The target is the protein with UniProt accession O58714.

Target sequence: MRVDLNSDLGESFGRYKLGLDEEVMKYITSANVACGWHAGDPLVMRKTVRLAKENDVQVGAHPGYPDLMGFGRRYMKLTPEEARNYILYQVGALYAFAKAEGLELQHVKPHGALYNAMVKEEDLARAVIEGILDFDKDLILVTLSNSRVADIAEEMGLKVAHEVFADRAYNPDGTLVPRGRPGAVIEDKEEIAERVISMVKDGGIRAINGEWVDLKVDTICVHGDNPKAVEITSYIRKVLEEEGVKIVPMKEFI

Starting antibody Fv, numbered sequentially along each chain: VH: EVQLLESGGGLVQPGGSLRLSCAASGFTFSDYAMSWVRQAPGKGLEWVSSISGRGGKTYYADSVKGRFTISRDNSKNTLYLQMNSLRAEDTAVYYCAKDLRYYPSGYFDYWGQGTTVTVSS VL: QAVLTQPASLSASPGASASLTCTLRSGINVGKYQIYWYQQKPGSPPQYLLRYKSDSDKQQGSGVPSRFSGSKDASANAGILLISGLQSEDEADYYCMIWHSYAWVFGGGTKLTVL

Modelled complex:
């Protein structure tokens, strides 16, 4: 058994510091680096890529809506041409810093509202995938496990890593329960650990209503926002290793 | 070959306590959920309790909540059931059952031969 | 009111088919549940037979003959275990089980006699 651990990083901007990037980098295999639109800036991007290199963590682009004020979490209606080129621009921008550090990009994980909108809107998903393919057909798209987006990407010849969330409740159809609803976010680290083990070993989880949801597990989203999040991330890694799960970058098996 | 061997059954007075054990072999114990299922003489099956592979999640039938405690020691490949405040209706053969999954799923693919608990004055 | 109800007994001839029912309580929709089936022969522990949710979401137990199959009768709110080509060794007690309200719940069992 093998799995990738990914986290969103490089989300500081100007004088504002977000997250504990140095601490979480010790526990992950893939870094989703903000591309300067929802968060991050050129100095943060360069620093974050260098930090990933120093920790032997693979680098991917984390492109989002152009919405700094909303942290890319507010839906924006885009034309297919806008979506395609917004992705190409952001991936290319991050690649410049990766290249400057002697690195290649491994993956692209869309951020926030864009990630969620792709699950619901096939024309948006196709446009985002086209933007990735315009840049480099060997990149890996990270998207919701067993989603229609994953199917579309495979049809279009783009590699896919199926992503799961141990700290989020699922609906029976495999979508995530929206944040803010009762039970949507799991905060207890022992419950999160039990869930991540079930996802990897059983290939699924019980949805919020008790029904079983089958999940393909290539990568697990983990967090580094604050000391508790880093503690939970460290614990997830420890538990997976104790269960004999190999924690390796997604490029080694996708 | 999967083997499950229950022990610790016996005769006990109402209000008493008993601890059942289930020794497991032939599989990686910590990879699978475990359950206790009981059967009163001449009666059907009644699920009692389940526990996940590392013991982080437990479930109990309403009839035993607050009185019975399921646990496991993965270093000894042993499942336990601590039974307190026993009642006549707890009289049964107690089976240890292996789940097919890490999380309790109801796929009880292997069962022990059972151990008999009799609660009588 | 019992969550699952099974007939206490059923008789059928060798070579015939037996249809064992597992009726869910009013207010619980059989369409949303996975129905597990177990066989128990006298003096032995139970044995897992199969699980059925739908024709596209089912599982046969290891070594369980294909003449055992699951289905549902939505109008009766019931899970069905079908045993075709009955053999003398099929004489046993049969239990259904579901996950309901954070508990595994067994039906009362059906004694199948093959005469």
């Amino acid at each position: 058994m093998r799995v990738d651990l990914n986290s969103d990083l490089g989300e500081s901007f100007g004088r504002y510091k977000l997250g504990l990037d140095e601490e979480v980098m010790k526990y992950i295999t893939s870094a989703n680096v903000a591309c300067g639109w929802h968060a991050g800036d050129p100095l943060v991007m360069r620093k974050t890529v260098r930090l990933a290199k120093e920790n032997d963590v693979q680098v991917g682009a984390h492109p989002g809506y152009p919405d700094l004020m909303g942290f890319g979490r507010r839906y924006m209606k885009l034309t297919p041409e806008e979506a395609r080129n917004y992705i190409l621009y952001q991936v290319g921008a991050l690649y410049a810093f990766a290249k400057a550090e002697g690195l290649e990009l491994q993956h692209v994980k869309p951020h926030g509202a864009l990630y969620n909108a792709m699950v619901k809107e096939e024309d948006l998903a196709r446009a985002v995938i086209e933007g990735i393919l315009d840049f480099d057909k060997d990149l890996i798209l990270v998207t919701l496990s067993n989603s229609r987006v994953a199917d579309i990407a495979e049809e279009m010849g783009l590699k896919v890593a199926h992503e799961v969330f141990a700290d989020r409740a699922y609906n029976p159809d495999g979508t995530l329960v929206p944040r803010g609803r009762p039970g949507a976010v799991i905060e207890d680290k022992e419950e999160i650990a039990e869930r991540v083990i079930s996802m990897v070993k059983d290939g699924g989880i019980r949805a919020i209503n008790g029904e079983w949801v089958d999940l393909k597990v290539d990568t697990i989203c983990v967090h580094g926002d604050n000391p508790k999040a880093v503690e939970i991330t460290s614990y997830i890694r420890k538990v997976l290793e104790e269960e004999g799960v190999k924690i390796v970058p997604m490029k080694e098996f996708i | 070959e999967v083997q499950l061997l229950e022990s610790g059954g016996g005769l006990v007075q109402p209000g008493g306590s008993l601890r059942l054990s289930c020794a497991a072999s032939g599989f990686t114990f910590s990879d699978y959920a475990m359950s206790w299922v009981r059967q009163a003489p001449g009666k059907g099956l009644e699920w009692v309790s389940s526990i996940s592979g590392r013991g982080g999640k437990t479930y109990y039938a309403d009839s035993v909540k607050g009185r019975f405690t399921i646990s496991r020691d993965n270093s000894k490949n042993t499942l336990y059931l601590q039974m307190n405040s026993l009642r006549a209706e707890d009289t049964a053969v107690y089976y240890c059952a292996k789940d097919l999954r890490y999380y309790p799923s109801g796929y009880f693919d292997y069962w022990g031969q059972g151990t008999t608990v009799t609660v009588s004055s | 009111q019992a969550v699952l109800t099974q007939p206490a007994s059923l008789s059928a001839s060798p070579g015939a088919s037996a249809s064992l029912t597992c009726t869910l309580r009013s207010g619980i929709n059989v369409g949303k549940y996975q129905i597990y089936w177990y066989q128990q022969k006298p003096g032995s522990p139970p044995q897992y037979l199969l699980r059925y949710k739908s024709d596209s979401d089912k599982q046969q137990g290891s070594g369980v003959p294909s003449r055992f199959s699951g289905s549902k009768d939505a109008s009766a709110n019931a899970g069905i275990l079908l045993i075709s080509g009955l053999q003398s060794e099929d004489e046993a007690d049969y239990y259904c089980m579901i996950w309901h309200s954070y508990a595994w719940v067994f039906g009362g069992g059906t004694k199948l006699t093959v005469l």

All structures here, and the effects of all swaps, are computed predictions rather than measurements.

Variant 1, VH G55S + VL K32T + VL Q34E, renders the binder far less sticky in the prediction. VH G55 and VL Q34 originally graze target E194 and W212, respectively, but the variant cannot be placed reliably. Serine may crowd a turn suited to glycine, though no swap is isolated.

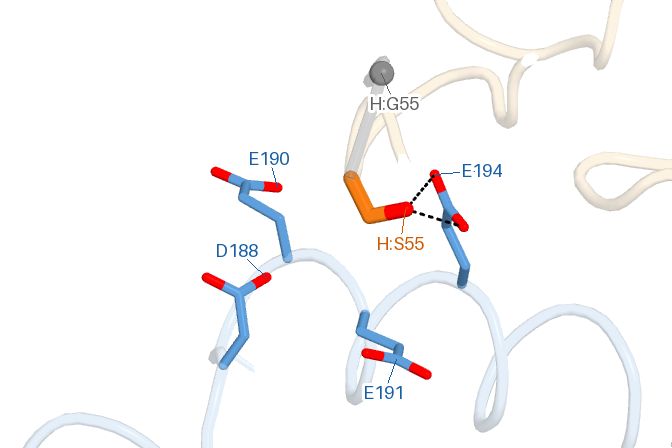
VH G55S near target E190, E191 and E194, with the old binder overlaid on the new pose (old side chain gray, new orange, target blue). Only one of the repeated predictions is pictured each time, with dashes for its possible hydrogen bonds; the text counts only contacts that most of the models share.

Variant 2, VH Y107D + VL K32T + VL Q34E, is predicted to perform on par with the running best, still the starting design. VL T32 now brushes target E211 and VL E34 brushes R206, while VH R54 loses its salt bridge to target E243. These changes may cancel.

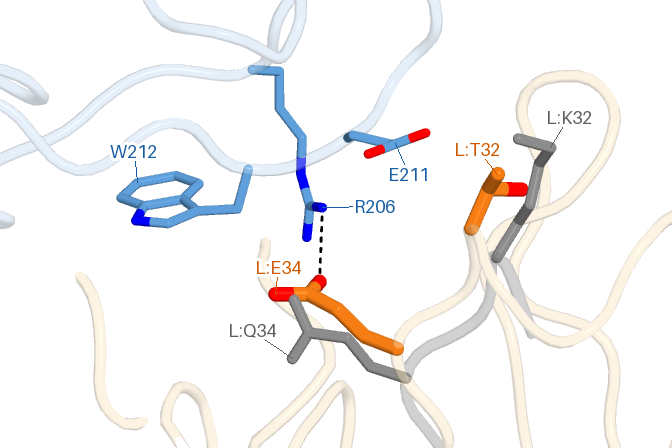
VL Q34E + VL K32T beside target R206, E211 and W212.

One would expect variant 3, VL K32T + VL Q34E + VL S101R, to bind more weakly than the running best. VL T32 and E34 only skim target E211 and W212, and neither residue at VL 101 holds a contact, so the contacts leave the drop unexplained.

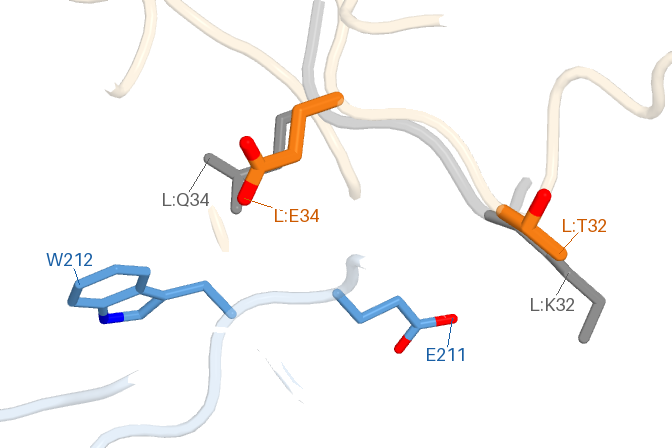
VL Q34E + VL K32T beside target E211 and W212.

Variant 4, VH Y107D + VL K32T + VL Q34Y, makes the modelled binder slightly stickier and becomes the running best. VL Y34 grazes target W212 as glutamine did, VL T32 brushes E211, and VH D107 has no lasting contact. Nothing here clearly accounts for the small gain.

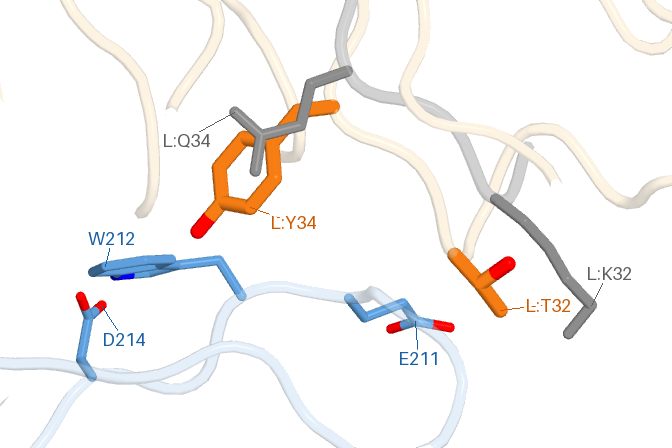
VL Q34Y + VL K32T near target E211, W212 and D214.

Variant 5, VH D107Y + VL Y34E + VL D57R, performs about as well as the running best in the calculation and is set aside. VL R57 replaces a like-charge approach to target D214 with a salt bridge and hydrogen bonds to the W212 backbone. Losses elsewhere may offset this, including the bridge from VH R54 to target E243 and the packing of VH Y103 against target R206.

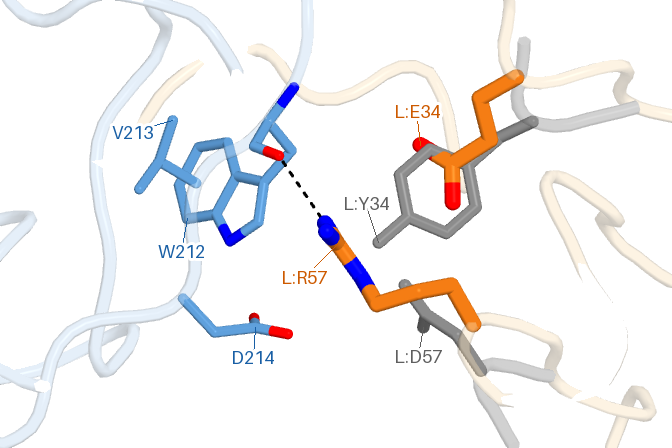
VL D57R + VL Y34E near target W212, V213 and D214.

Variant 6, VH K57Y + VL Y34E, is expected to bind slightly more weakly than the running best. VH Y57 lies against target E191 and E194, where lysine only skimmed E194. A positive charge may suit this acidic patch better than a ring, though the VL swap could also be responsible.

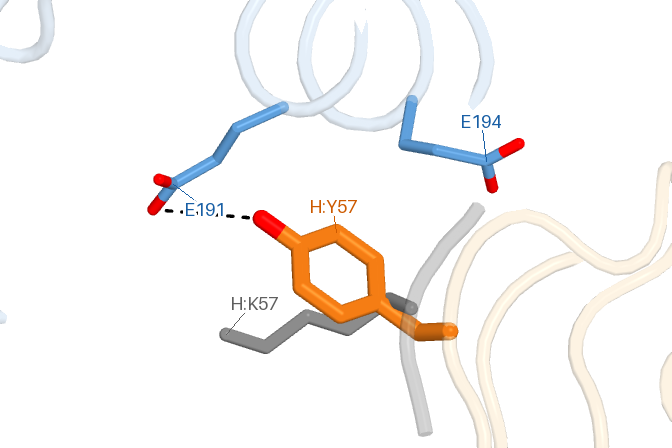
VH K57Y beside target E191 and E194.

Variant 7, VH S105T + VH D107Y + VL Y34E, is predicted to be stickier and becomes the running best. VH 105 moves from grazing target R206 to resting against W212, plausibly helped by threonine's extra methyl group. The other two new residues hold no contact, but the credit cannot be separated.

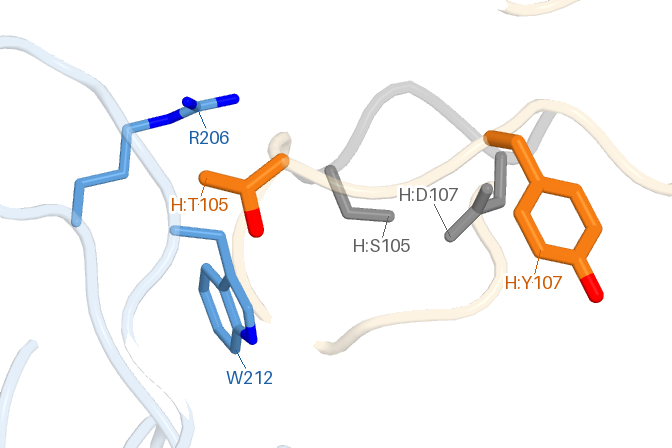
VH S105T + VH D107Y with target R206 and W212.

Variant 8, VH S35H + VL K53R, fares worse than the running best in the prediction. VL R53 keeps lysine's salt bridge to target E211 and adds packing there, while VH 35 stays out of contact. VL W99 loses its packing against target R206, which may outweigh the addition.

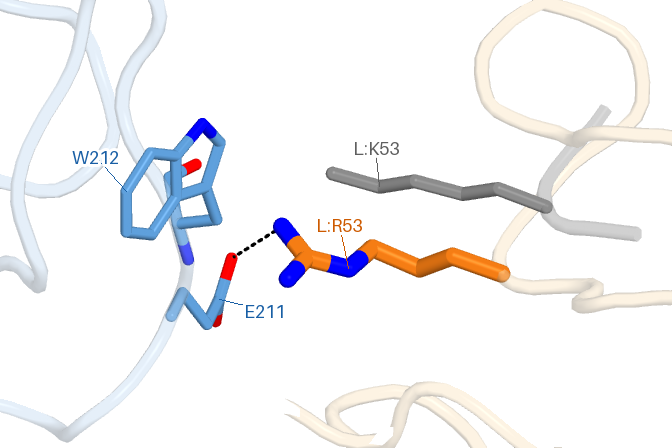
VL K53R beside target E211 and W212.

One would expect variant 9, VH S52N + VH K57R + VL W99D, to bind far more weakly than the running best. No dependable pose emerges. Beforehand, VH S52 hydrogen bonds to target E194, VH K57 leans on that same glutamate, and VL W99 lies against target R206. Disturbing all three at once is probably too much.

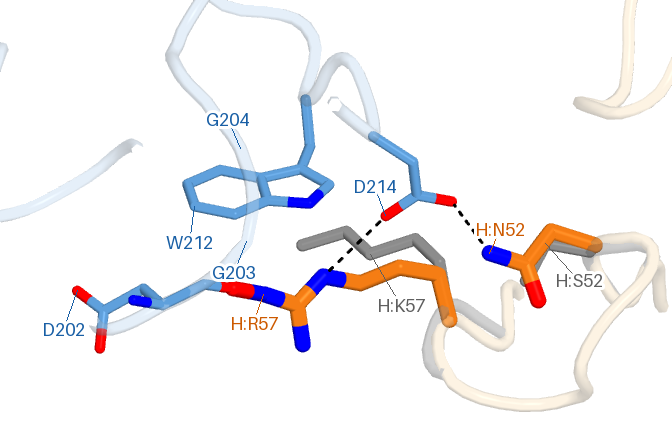
VH K57R + VH S52N, with the old binder overlaid on the new pose, near target D202, W212 and D214.

Variant 10, VH S35H + VH T105S + VH Y107W + VL Y102D, renders the modelled binder stickier, and all four swaps carry forward. VH 105 gives up target W212 for a light touch on R206, VL 102 stops grazing target I208, and VH H35 and W107 hold no contact. The contacts do not explain the gain; loop shape or overall charge might.

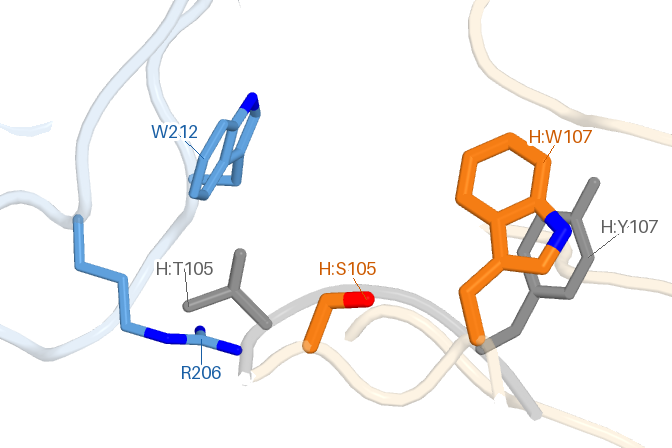
VH T105S + VH Y107W with target R206 and W212.

Variant 11, VH W107Y + VL T32N, is computed to perform on par with the running best, which stands. Asparagine brushes target E211 as threonine did, and neither ring at VH 107 engages the target. A new hydrogen bond from VL E34 to the target W212 backbone brings no evident benefit.

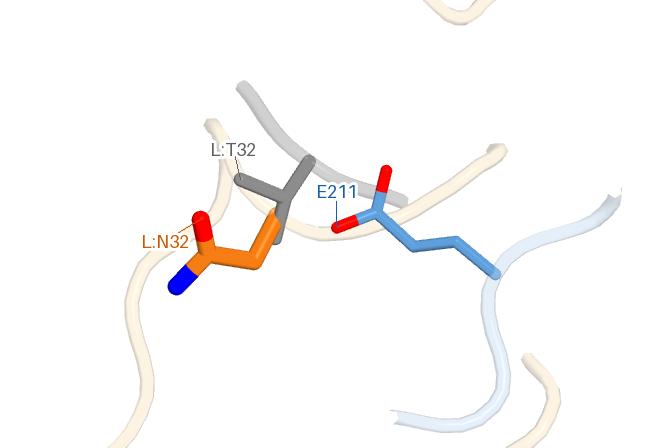
VL T32N beside target E211.

Variant 12, VL D102E, is expected to bind about as tightly as the running best and is not kept. The swap lengthens the side chain but preserves its charge, and neither acid has a stable partner on the target.

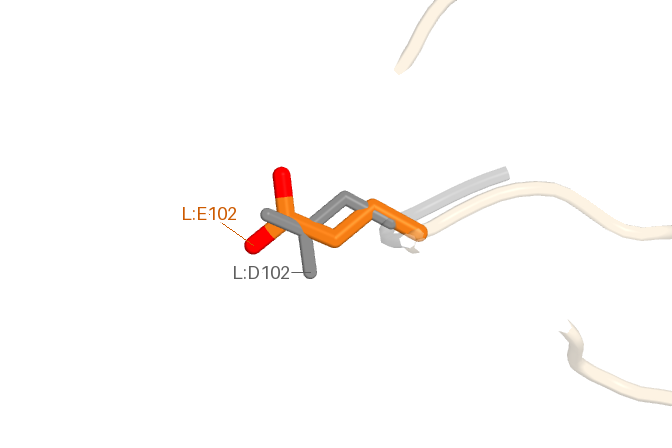
VL D102E, with no target residue close enough to draw.

Variant 13, VH R101Y, leaves the binder far less sticky in the prediction, with no trustworthy placement. Arginine lies against target D202 and W212, a good setting for a flat, positive group that complements both an acid and an aromatic ring. This lone swap isolates the position, and the likely cause is that neutral tyrosine cannot fill both roles.

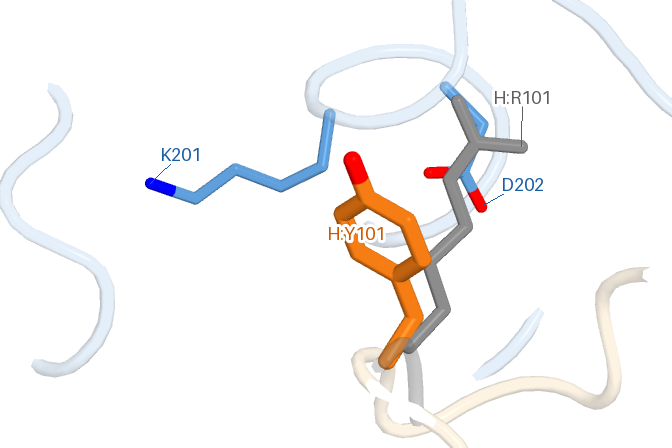
VH R101Y, with the old binder overlaid on the new pose, near target K201 and D202.

Variant 14, VH Y103W + VL D102S, comes out level with the running best in the calculation and is not adopted. Tyrosine covers target S198 and R206; tryptophan also reaches E194, R195, I205 and W212, keeping the backbone hydrogen bond to D202. Losing the VL aspartate may offset the broader packing, although VL 102 holds no contact either way.

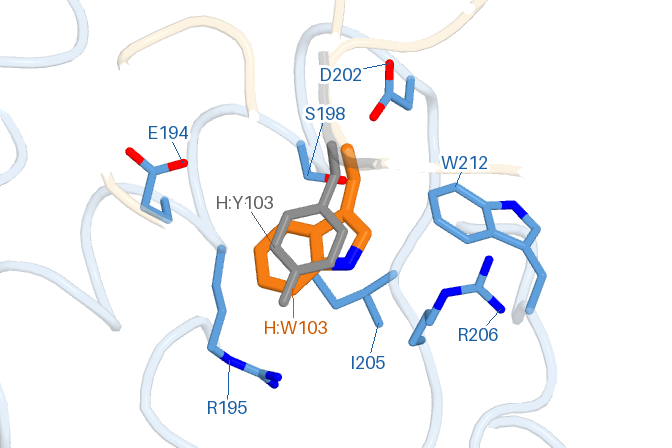
VH Y103W among target E194, R195, S198, D202, I205, R206 and W212.

One would expect variant 15, VH Y103W + VH W107Y + VL S101D, to bind more tightly, and it becomes the running best. VH W103 again spreads from the target's helix at E194, R195 and S198 to its strands at I205, R206 and W212. The other swaps make no lasting contact. The larger ring plausibly helps, but variant 14 suggests that the accompanying residues matter too.

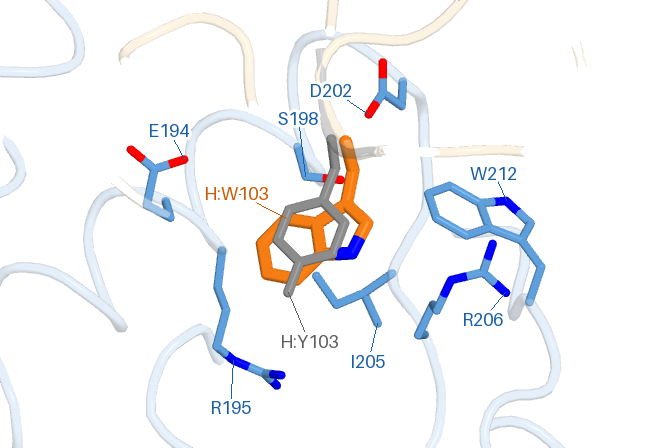
VH Y103W with target helix residues E194, R195 and S198 and strand residues I205, R206 and W212.

Variant 16, VH W103Y + VL D102N + VL A103S, makes the modelled binder less sticky than the running best. Packing by VH 103 shrinks to target S198 alone, and both swapped VL positions remain out of contact. VL E34 gains a salt bridge to target R206, apparently too little to compensate.

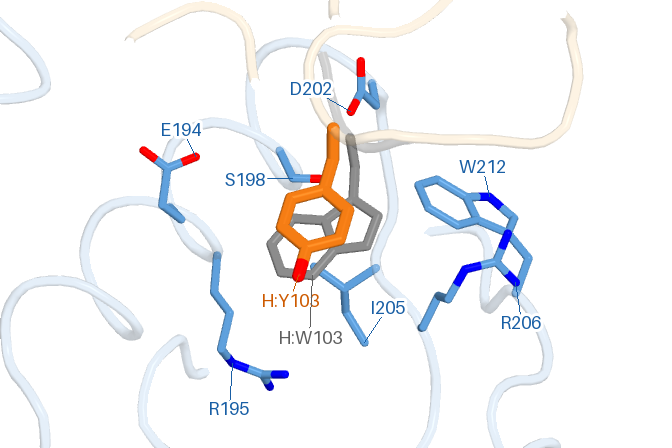
VH W103Y among target S198, D202, R206 and W212.

Variant 17, VH Y59W + VH W103Y + VL D102S, is predicted to perform worse than the running best. VH W59 finds no partner, and VH 103 again loses most of its packing, a plausible cost. VH R54 also trades its salt bridge with target E242 for bridges to E190 and E194.

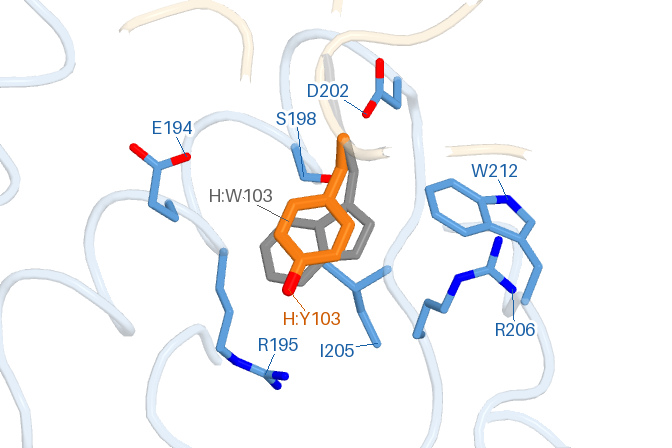
VH W103Y near target E194, R195, S198 and I205.

Variant 18, VH S52T + VH W103Y + VL D102S, is expected to bind more weakly than the running best. VH T52 retains the hydrogen bond to target E194 and adds packing, but VH Y103 covers only E194 and S198. Like the previous two variants, this one removes both VH W103 and VL D102, so their effects remain entangled.

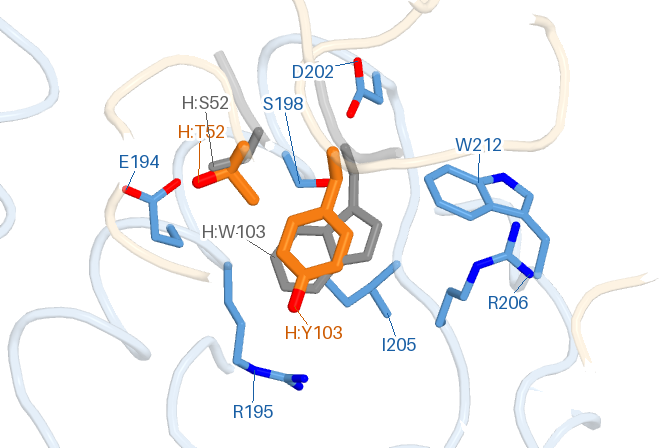
VH W103Y + VH S52T near target E194, S198, D202 and R206.

The overall best is variant 15, predicted to bind far better than the start. It carries VH S35H + VH Y103W + VL K32T + VL Q34E + VL S101D + VL Y102D.

Final sequence: VH: EVQLLESGGGLVQPGGSLRLSCAASGFTFSDYAMHWVRQAPGKGLEWVSSISGRGGKTYYADSVKGRFTISRDNSKNTLYLQMNSLRAEDTAVYYCAKDLRYWPSGYFDYWGQGTTVTVSS VL: QAVLTQPASLSASPGASASLTCTLRSGINVGTYEIYWYQQKPGSPPQYLLRYKSDSDKQQGSGVPSRFSGSKDASANAGILLISGLQSEDEADYYCMIWHDDAWVFGGGTKLTVL

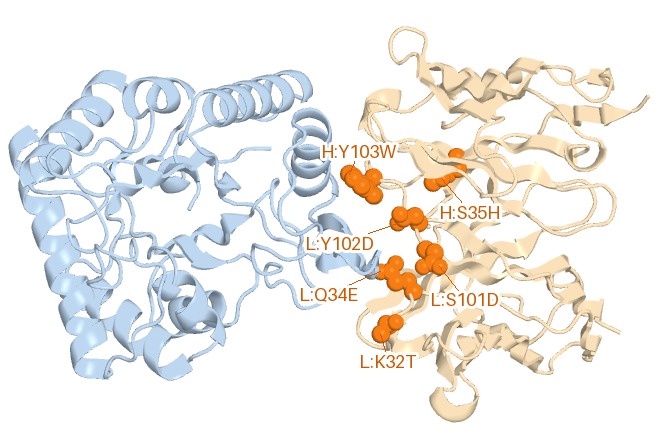
The whole final complex, target pale blue and binder pale orange, with side chains that differ from the start as orange spheres.

The predictions favor a binder whose VH CDR3 spans the target's helix and neighboring strands. That means arginine at VH 101 against target D202 and W212, tyrosine at VH 102 along E194, I197, S198 and K201, and a broad aromatic, preferably tryptophan, at VH 103. Backbone hydrogen bonds from VH 102 to 104 tie the loop to target D202 and R206.

Around this core, the favored design pairs polar and charged groups. VH S52 and the VH G56 backbone hydrogen bond to target E194, while salt bridges join VH R54 to target E242 and E243, VH D31 to target K201, and VL K53 to target E211. VL W99 supplies a ring against target R206 and G210. Acids at VL 101 and 102 accompany gains without stable contacts, so any benefit is probably indirect.

The clearest swap to avoid is VH R101Y. The predictions also argue against enlarging VH G55 or changing VH S52, VH K57 and VL W99 together, though that evidence comes from combined swaps. Extra contacts at VH 57, VL 53 and VL 57 bring no predicted gain in the combinations tried, so preserving the core comes first.